A nanobody on the acidic helices of a bacterial HEPN domain-containing protein

The residue to notice first on this target is an aspartate on a helix, with an arginine right after it and a lysine a turn further on. The target is a HEPN domain-containing protein from bacteria, and the binder is a nanobody.

Target sequence: MNDNRVRVLKNKAEQDYTTVTILMSAQGSSPDIIVFHIQQMIEKLLKAFLVKMNVLYRFTHDITYLLEEAINIDGTFRNYYEISELLAPYAVIVRYEEGYEISFEEAEVLLDRALKLREKILCSIT
Starting nanobody sequence: QVQLQESGGGLVQAGGSLRLSCAASGITFSDNTLAWYRQTPGKQRERIAIILSTGLTFYVDSVKGRFTISRDDAKNTMYLQMNSLIPEDTAVYYCNLYTLEDFKLEHFWGRGTQVTVSS

Predicted starting complex, target first:
Amino acid sequence: MNDNRVRVLKNKAEQDYTTVTILMSAQGSSPDIIVFHIQQMIEKLLKAFLVKMNVLYRFTHDITYLLEEAINIDGTFRNYYEISELLAPYAVIVRYEEGYEISFEEAEVLLDRALKLREKILCSIT
Amino acid sequence: QVQLQESGGGLVQAGGSLRLSCAASGITFSDNTLAWYRQTPGKQRERIAIILSTGLTFYVDSVKGRFTISRDDAKNTMYLQMNSLIPEDTAVYYCNLYTLEDFKLEHFWGRGTQVTVSS
Repeated sequence: MNDNRVRVLKNKAEQDYTTVTILMSAQGSSPDIIVFHIQQMIEKLLKAFLVKMNVLYRFTHDITYLLEEAINIDGTFRNYYEISELLAPYAVIVRYEEGYEISFEEAEVLLDRALKLREKILCSIT
Repeated sequence: QVQLQESGGGLVQAGGSLRLSCAASGITFSDNTLAWYRQTPGKQRERIAIILSTGLTFYVDSVKGRFTISRDDAKNTMYLQMNSLIPEDTAVYYCNLYTLEDFKLEHFWGRGTQVTVSS
């Protein structure tokens, strides 16, 4: 549990952020791939927060669980419960499920809300 | 009741400029995602610009460098500055607000404002 792990997680989350901004600007981008990277960004940032606070967490992609652990440390993280629940299903790229397709407009709203949580986390680990 | 109202449309010569405004009542712009769409007769409505609550913006290629979306959340107003207009920009322009409440994503639309660019 050290500053090196926090830095690596932050850097990987920034790679996800960069990927999202590129895909949002490109014609023909897949909204589900965009949201997958939004979820990955938040997952890595929540893990970085827990490492920074010296809190052990189980191996997981479940950002709702990671957020609950963050809430136990800083209760103001509860303000981000809704966006974490909305992102949680996108921990993997879902290509074969019938009857659900995310729109580009929905991906934009999810990004907008996720960036609020990103800023909260980044402020909390500096 | 949520209402969005566009203004600032009209007739303009090619090469000219217009500034569109959108004001809202019954809902605040802060924390919400905003966009401008346009539609020509016989074509599908096209989103041309979006601005996030964080201020981050995205544009379609056909308007990049010519159009600028902005927001003033204190006045509950969004703008579209349209420069170097060409006849192909002739369309009805719509204000759009995306909301997320109770895990439900919804769009709210203005009534539209006509922009006509003469050659």

That aspartate is D112. Around it lie R113, L115 and K116, with a row of acids, E105, E106 and E108, earlier in the same stretch of the chain, and M24 and T21 on another helix. Binder residues are numbered straight along the chain shown, not by an antibody scheme. Every structure and every verdict here comes from computation, not from a binding experiment, so whether any of these nanobodies really binds is unknown.

In the starting model, the binder's CDR1 sets D31 against the target's K116 in a salt bridge, and T33 hydrogen-bonds to D112. In CDR2, S53 hydrogen-bonds to D112 through both backbone and side chain, while L52 and F58 cover L111. CDR3 lays Y98, L100, F103 and L105 along the acidic side, and framework R47 pairs with E108. This is the first parent.

The thing to know about T33G with T54V, in CDR1 and CDR2, is that the pair is predicted to strengthen the interaction with the target, by a plain margin. G33 gives up the hydrogen bond T33 made to the target's D112. V54 gains more than T54 had: it rests against L115 and K116, and its backbone hydrogen-bonds to D112. Valine's nonpolar side chain probably suits L115 better than threonine's, though the two swaps are not separated. Both carry forward into the new parent.

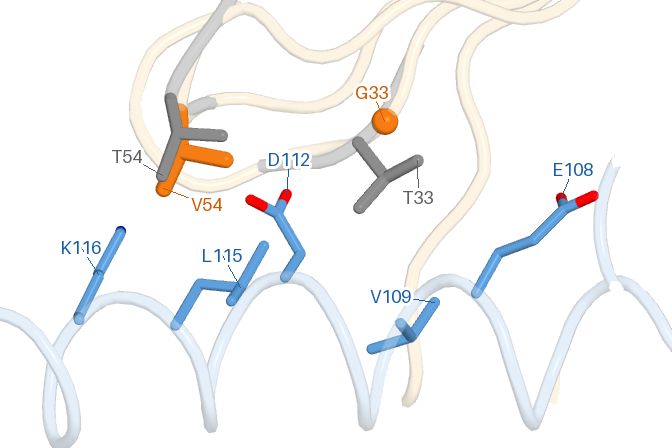
T33G and T54V in close-up, with the old side chains gray, the new ones orange and the target's E108, V109, D112, L115 and K116 blue. Throughout, dashed lines are the polar contacts of just the one model drawn; the description keeps to bonds found in a majority of the models.

Introduced into this binder, S53Y, V54K and L105N together are a large predicted setback for binding. In the parent, S53 hydrogen-bonds to the target's D112 and K116, V54 lies on L115 and K116, and CDR3's L105 sits against E105 and E106. The variant's own placement on the target is too uncertain to read new contacts from. One plausible cost is K54, which would bring a positive charge close to K116. The parent stays as it was.

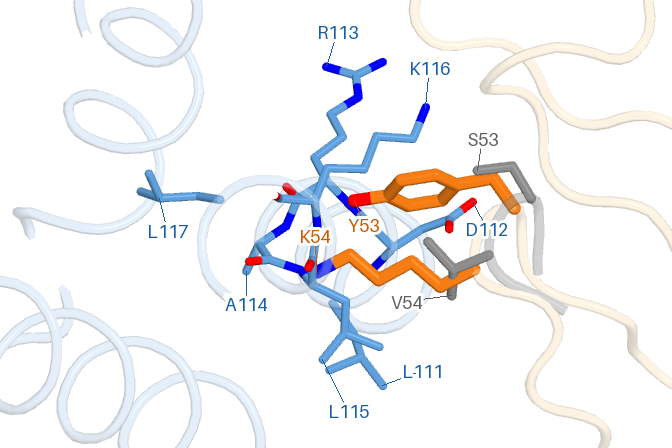
S53Y and V54K laid onto the earlier design's pose, near the target's L111, D112, R113, A114, L115, K116 and L117.

Consider F58V in CDR2 with H107M in CDR3, which are predicted to leave binding about where it was. In this parent F58 touches only M24 on the target, and V58 still does. H107 grazes E105, and so does M107. L56 picks up a contact with M24 along the way. With so little contact to lose at either position, a flat result is perhaps unsurprising. The parent is kept, with F58 and H107 in place.

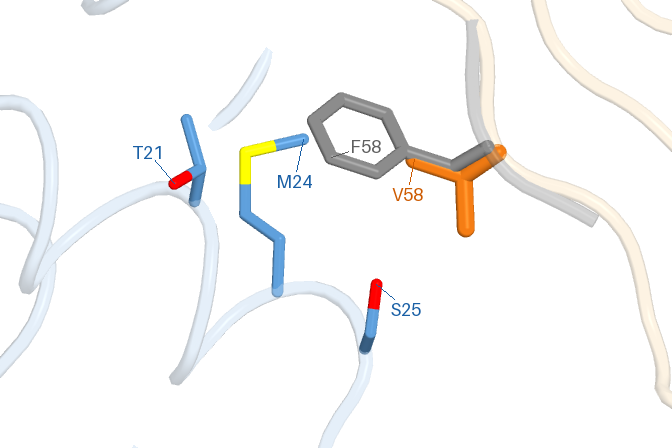
F58V in close-up, with the target's T21, M24 and S25.

The thing to know about D31Q, L52V and F58Y as a set is that it is predicted to weaken the interaction with the target badly. The parent's D31 holds a salt bridge to K116, L52 covers L111 and D112, and F58 sits on M24. The modelled variant has no trustworthy position on the target, so what replaces those contacts is unknown. Glutamine is uncharged and cannot form the salt bridge to K116, which may be part of the loss. None of the three swaps is retained.

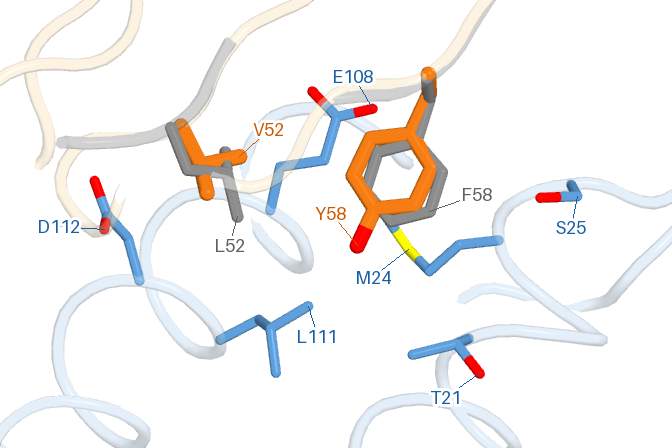
L52V and F58Y laid onto the earlier design's pose, near the target's T21, M24, S25, E108, L111 and D112.

Introduced into this binder, D31Q, S53H and V54N are another large setback for predicted binding. They touch three parent contacts at once: the D31 salt bridge to the target's K116, the S53 hydrogen bonds to D112 and K116, and the V54 contact with L115 and K116. Again the model cannot settle where the variant sits. Asparagine is polar where valine was nonpolar, a likely poor match for L115, but the blame cannot be divided among the swaps. The parent is unchanged.

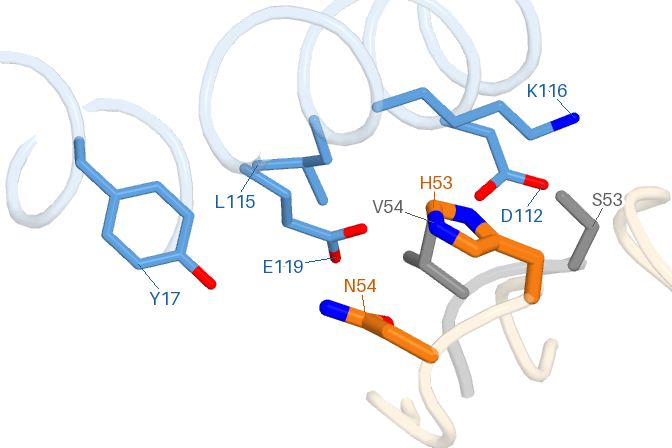
S53H and V54N in close-up, with the target's Y17, D112, L115, K116 and E119.

Consider G33T in CDR1 with Y98K in CDR3, a pair predicted to improve binding, again by a plain margin. T33 restores the hydrogen bond to the target's D112. Y98 had lain across E105, E108 and V109 with a hydrogen bond to E108; K98 keeps E105 and V109 and turns the E108 contact into a salt bridge. A positive charge among these glutamates is probably welcome. F58 also reaches L111 again, while V54 loses its backbone hydrogen bond to D112. The new parent carries T33 and K98, together with V54 from before.

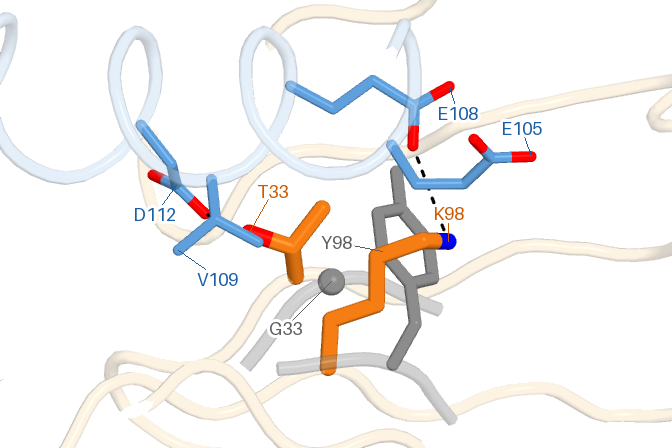
G33T and Y98K in close-up, with the target's E105, E108, V109 and D112.

The thing to know about S53T with F58V, both in CDR2, is that they are predicted to weaken the interaction with the target by a wide margin. T53 keeps both hydrogen bonds to D112 and adds contact with it. V58 holds on to M24 and reaches S25 but loses T21 and L111, which F58 covers in this parent. The smaller side chain may matter more here than it did when F58 touched M24 alone. Neither swap is adopted.

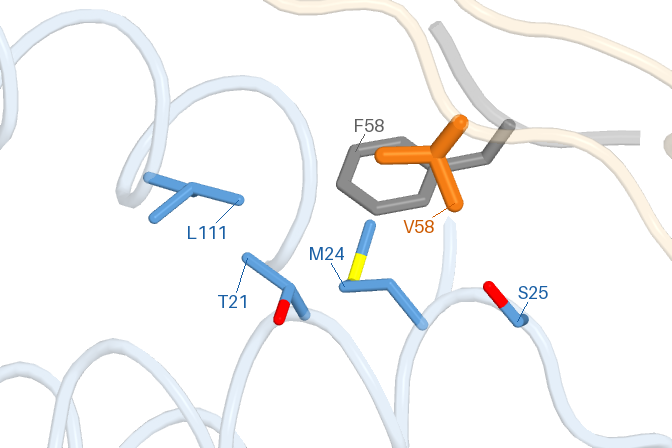
F58V in close-up, with the target's T21, M24, S25 and L111.

Introduced into this binder, F58V and F103G are a large predicted setback for binding. V58 again gives up T21 and L111. In CDR3, F103 had covered the target's E82, E85 and L86; G103 has no side chain to do so and keeps only the backbone hydrogen bond to E82. L100 also loses L86 and its backbone hydrogen bond to R113, though L105 gains E105. Lost contact at both positions probably contributes, but the share of each is unknown. The parent keeps both phenylalanines.

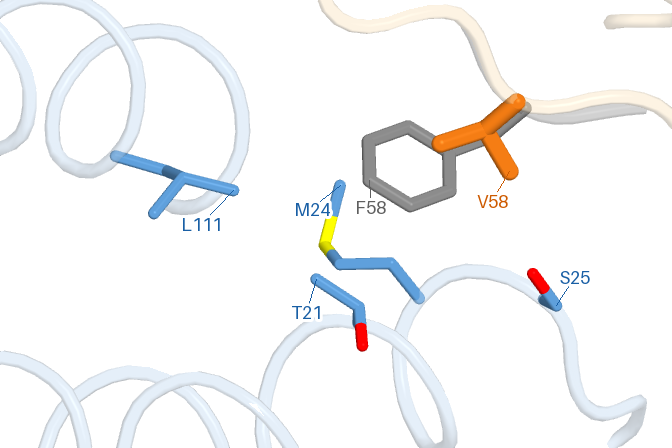
F58V in close-up, with the target's T21, M24, S25 and L111.

Consider N32Q in CDR1 with L56F in CDR2, which are predicted to worsen binding severely. N32 only grazes D112 and R113 on the target, and Q32 only D112. L56 is similarly light on Y17, T21 and L115, whereas F56 makes firm contact with Y17 and L115, and S53 gains a hydrogen bond to K116. On paper that is more interface, not less, so the contacts do not explain the drop. The parent stands.

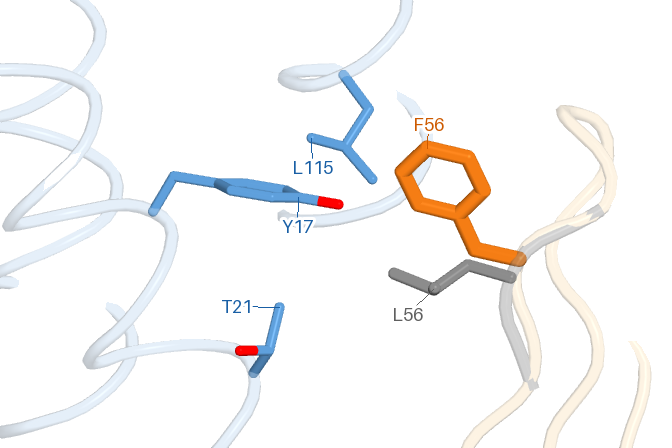
L56F in close-up, with the target's Y17, T21 and L115.

The thing to know about L56W with L100F, in CDR2 and CDR3, is that the variant is predicted to weaken the interaction with the target sharply. W56 gains a hydrogen bond to Y17 and covers T21, L111 and L115 as well. F100 keeps L86 and V109 and reaches E106 and L110, but loses R113. Elsewhere, K98 drops its salt bridge with E108, F58 loses T21, and F103 loses its backbone hydrogen bond to E82. Losing a pairing of opposite charges may outweigh the added aromatic contact. Both leucines remain in the parent.

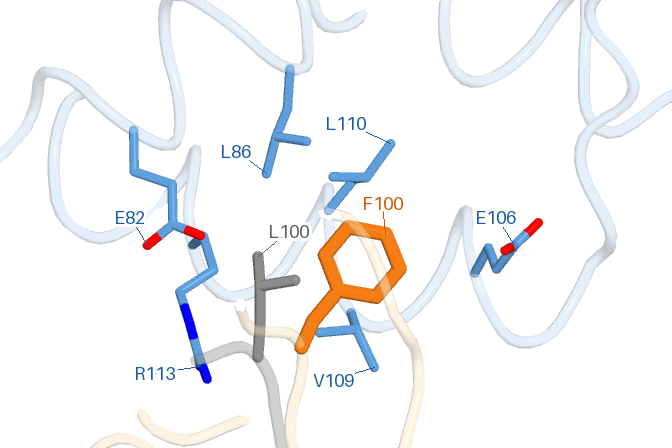
L100F in close-up, with the target's E82, L86, E106, V109, L110 and R113.

Introduced into this binder, S53K in CDR2 and D102K in CDR3 are a large setback for predicted binding. K53 keeps the backbone hydrogen bond to the target's D112 but not the one from the side chain. K102 preserves the backbone hydrogen bond to E82, and V54 loses contact with K116. A lysine at 53 also adds positive charge near K116, a possible source of repulsion. The parent is not altered.

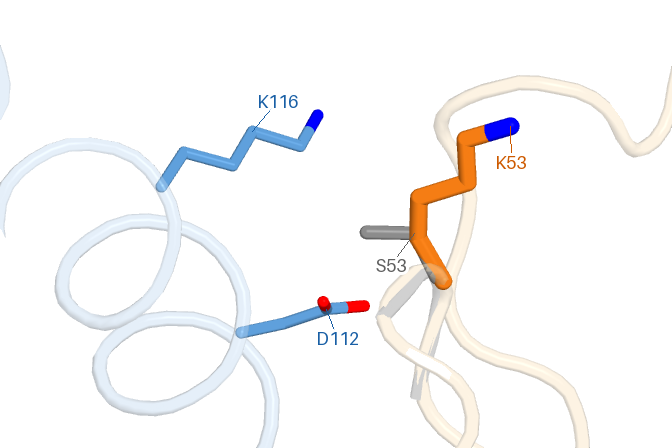
S53K in close-up, with the target's D112 and K116.

Consider T33R in CDR1 with V54K in CDR2, which are predicted to worsen binding by a wide margin. T33 had its hydrogen bond to D112, and V54 had contacts with L115, K116 and E119. No dependable placement comes out of the model, so the new contacts remain unknown. As before, K54 would sit near the target's like-charged K116, which may hurt. T33 and V54 stay in the parent.

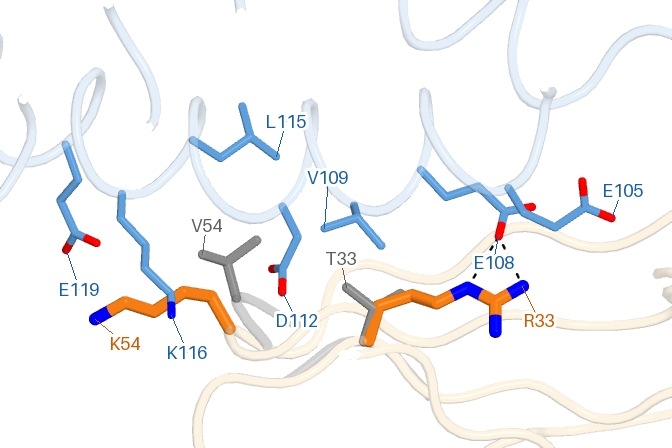
T33R and V54K in close-up, with the target's E105, E108, V109, D112, L115, K116 and E119.

The thing to know about V54P, F58I and K98R is that together they are predicted to weaken the interaction with the target greatly. P54 has only light contact with D112, L115 and K116. I58 keeps M24 but loses T21 and L111. R98, by contrast, reproduces all of K98's contacts, including the salt bridge to E108, as its matching charge would suggest. The visible losses are therefore in CDR2, though the arginine is not cleared by that. The parent keeps V54, F58 and K98.

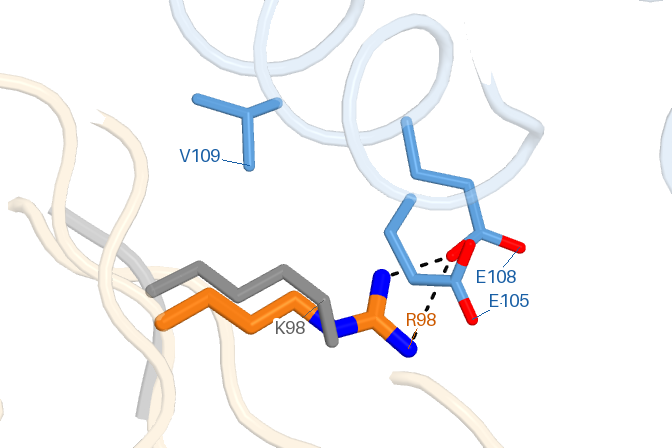
K98R in close-up, with the target's E105, E108 and V109.

Introduced into this binder, L52Y and F58Y, both in CDR2, are a large predicted setback for binding. Y52 keeps L111 and D112 on the target and adds L115. Y58 keeps T21 and M24 but loses L111. Each tyrosine brings a polar hydroxyl to a largely nonpolar spot, which may carry a cost, but the contact changes are too small to account for the size of the drop. The parent carries on with L52 and F58.

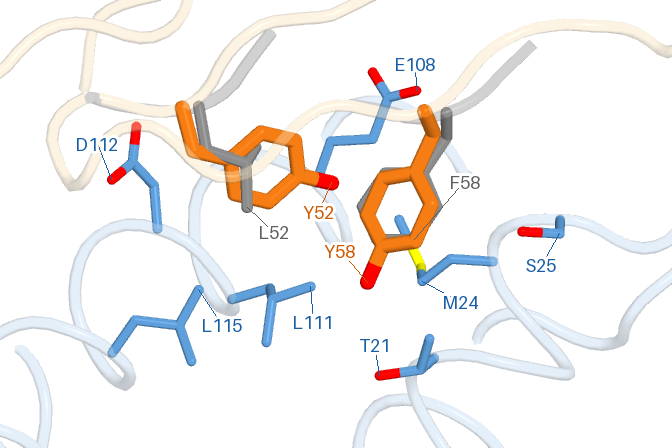
L52Y and F58Y in close-up, with the target's T21, M24, S25, E108, L111, D112 and L115.

Consider L52F in CDR2 with F103G and H107M in CDR3, a trio predicted to improve binding by a plain margin. F52 keeps the target's L111 and D112 and adds L115; its larger nonpolar side chain probably helps there. G103 retains only the backbone hydrogen bond to E82, M107 stays on E105 as H107 did, and L105 gains E105. There are losses too: F58 leaves L111, and L100 leaves L86 and its backbone hydrogen bond to R113. All three swaps enter the new parent, with no way to rank their contributions.

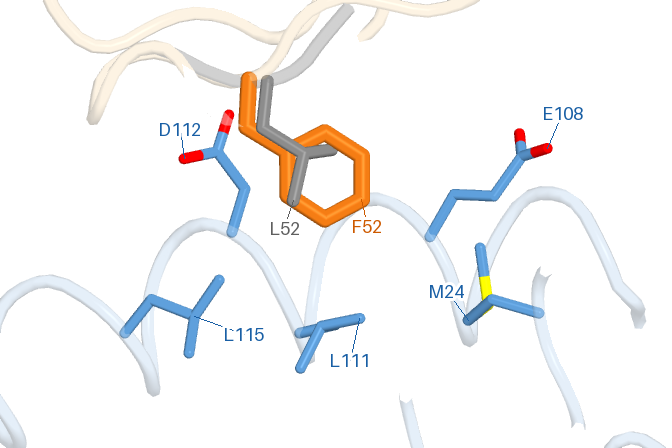
L52F in close-up, with the target's M24, E108, L111, D112 and L115.

The thing to know about F52A with S53I, neighbors in CDR2, is that they are predicted to weaken the interaction with the target heavily. A52 loses L111 and only grazes D112 and L115. I53 keeps the backbone hydrogen bond to D112 and touches K116, but loses the side-chain hydrogen bond. R47 gains a hydrogen bond to the backbone of M24, and L56 gains Y17, apparently without making up the difference. Alanine is probably too small to replace phenylalanine here. The parent remains.

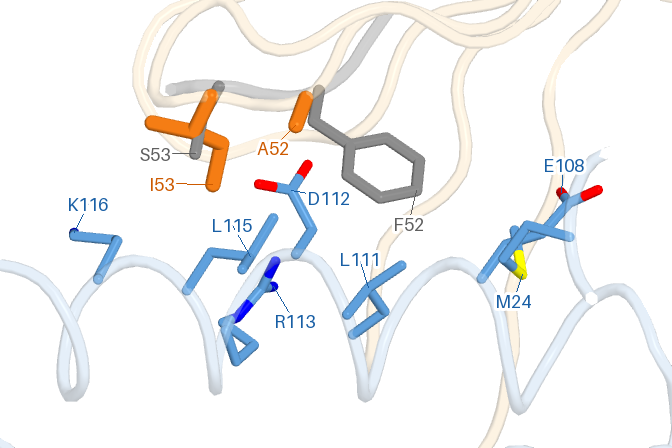
F52A and S53I in close-up, with the target's M24, E108, L111, D112, R113, L115 and K116.

The overall best is therefore the parent that carries F52, V54, K98, G103 and M107, with T33 as in the starting nanobody. It is predicted to be far better than the start, and its modelled interface is a confident one.

Final nanobody sequence: QVQLQESGGGLVQAGGSLRLSCAASGITFSDNTLAWYRQTPGKQRERIAIIFSVGLTFYVDSVKGRFTISRDDAKNTMYLQMNSLIPEDTAVYYCNLKTLEDGKLEMFWGRGTQVTVSS

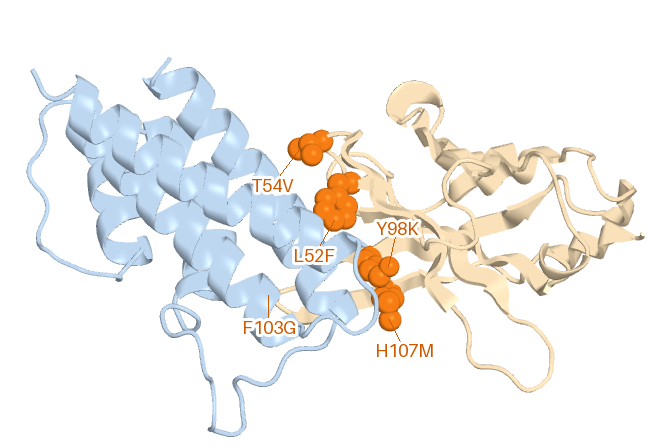
The whole final complex, with the target pale blue, the binder pale orange and the side chains that differ from the start shown as orange spheres.

What this target wants, as far as the predictions go, is a binder that matches its charges and covers the nonpolar surface between them. Next to the target's E105 and E108, position 98 favors a positive side chain: lysine arrives in a better variant, while arginine keeps the contacts but appears only in a poor combination. Opposite K116, the predictions favor keeping the acid D31, since both variants with glutamine there fare far worse, always alongside other swaps. At D112, T33 and S53 supply hydrogen bonds. Every replacement of S53 lands in a much weaker variant, even threonine, which keeps those bonds, so a small serine looks the safest choice.

Over L111 and L115, position 52 favors a large nonpolar side chain, with phenylalanine ahead of valine, alanine or tyrosine in the company each kept. Position 54 favors valine; lysine, asparagine and proline all appear in much weaker variants. F58 is best left alone, since its replacements are neutral at most. In CDR3, glycine at 103 is acceptable in one setting and not in another, and methionine at 107 is tolerated. The things to avoid are positive charge beside K116, shrinking the nonpolar contacts of CDR2, and assuming that a bulkier aromatic at 56 must help because it touches more. Most of these swaps were made in company, so each lesson is a lean to be tested one position at a time.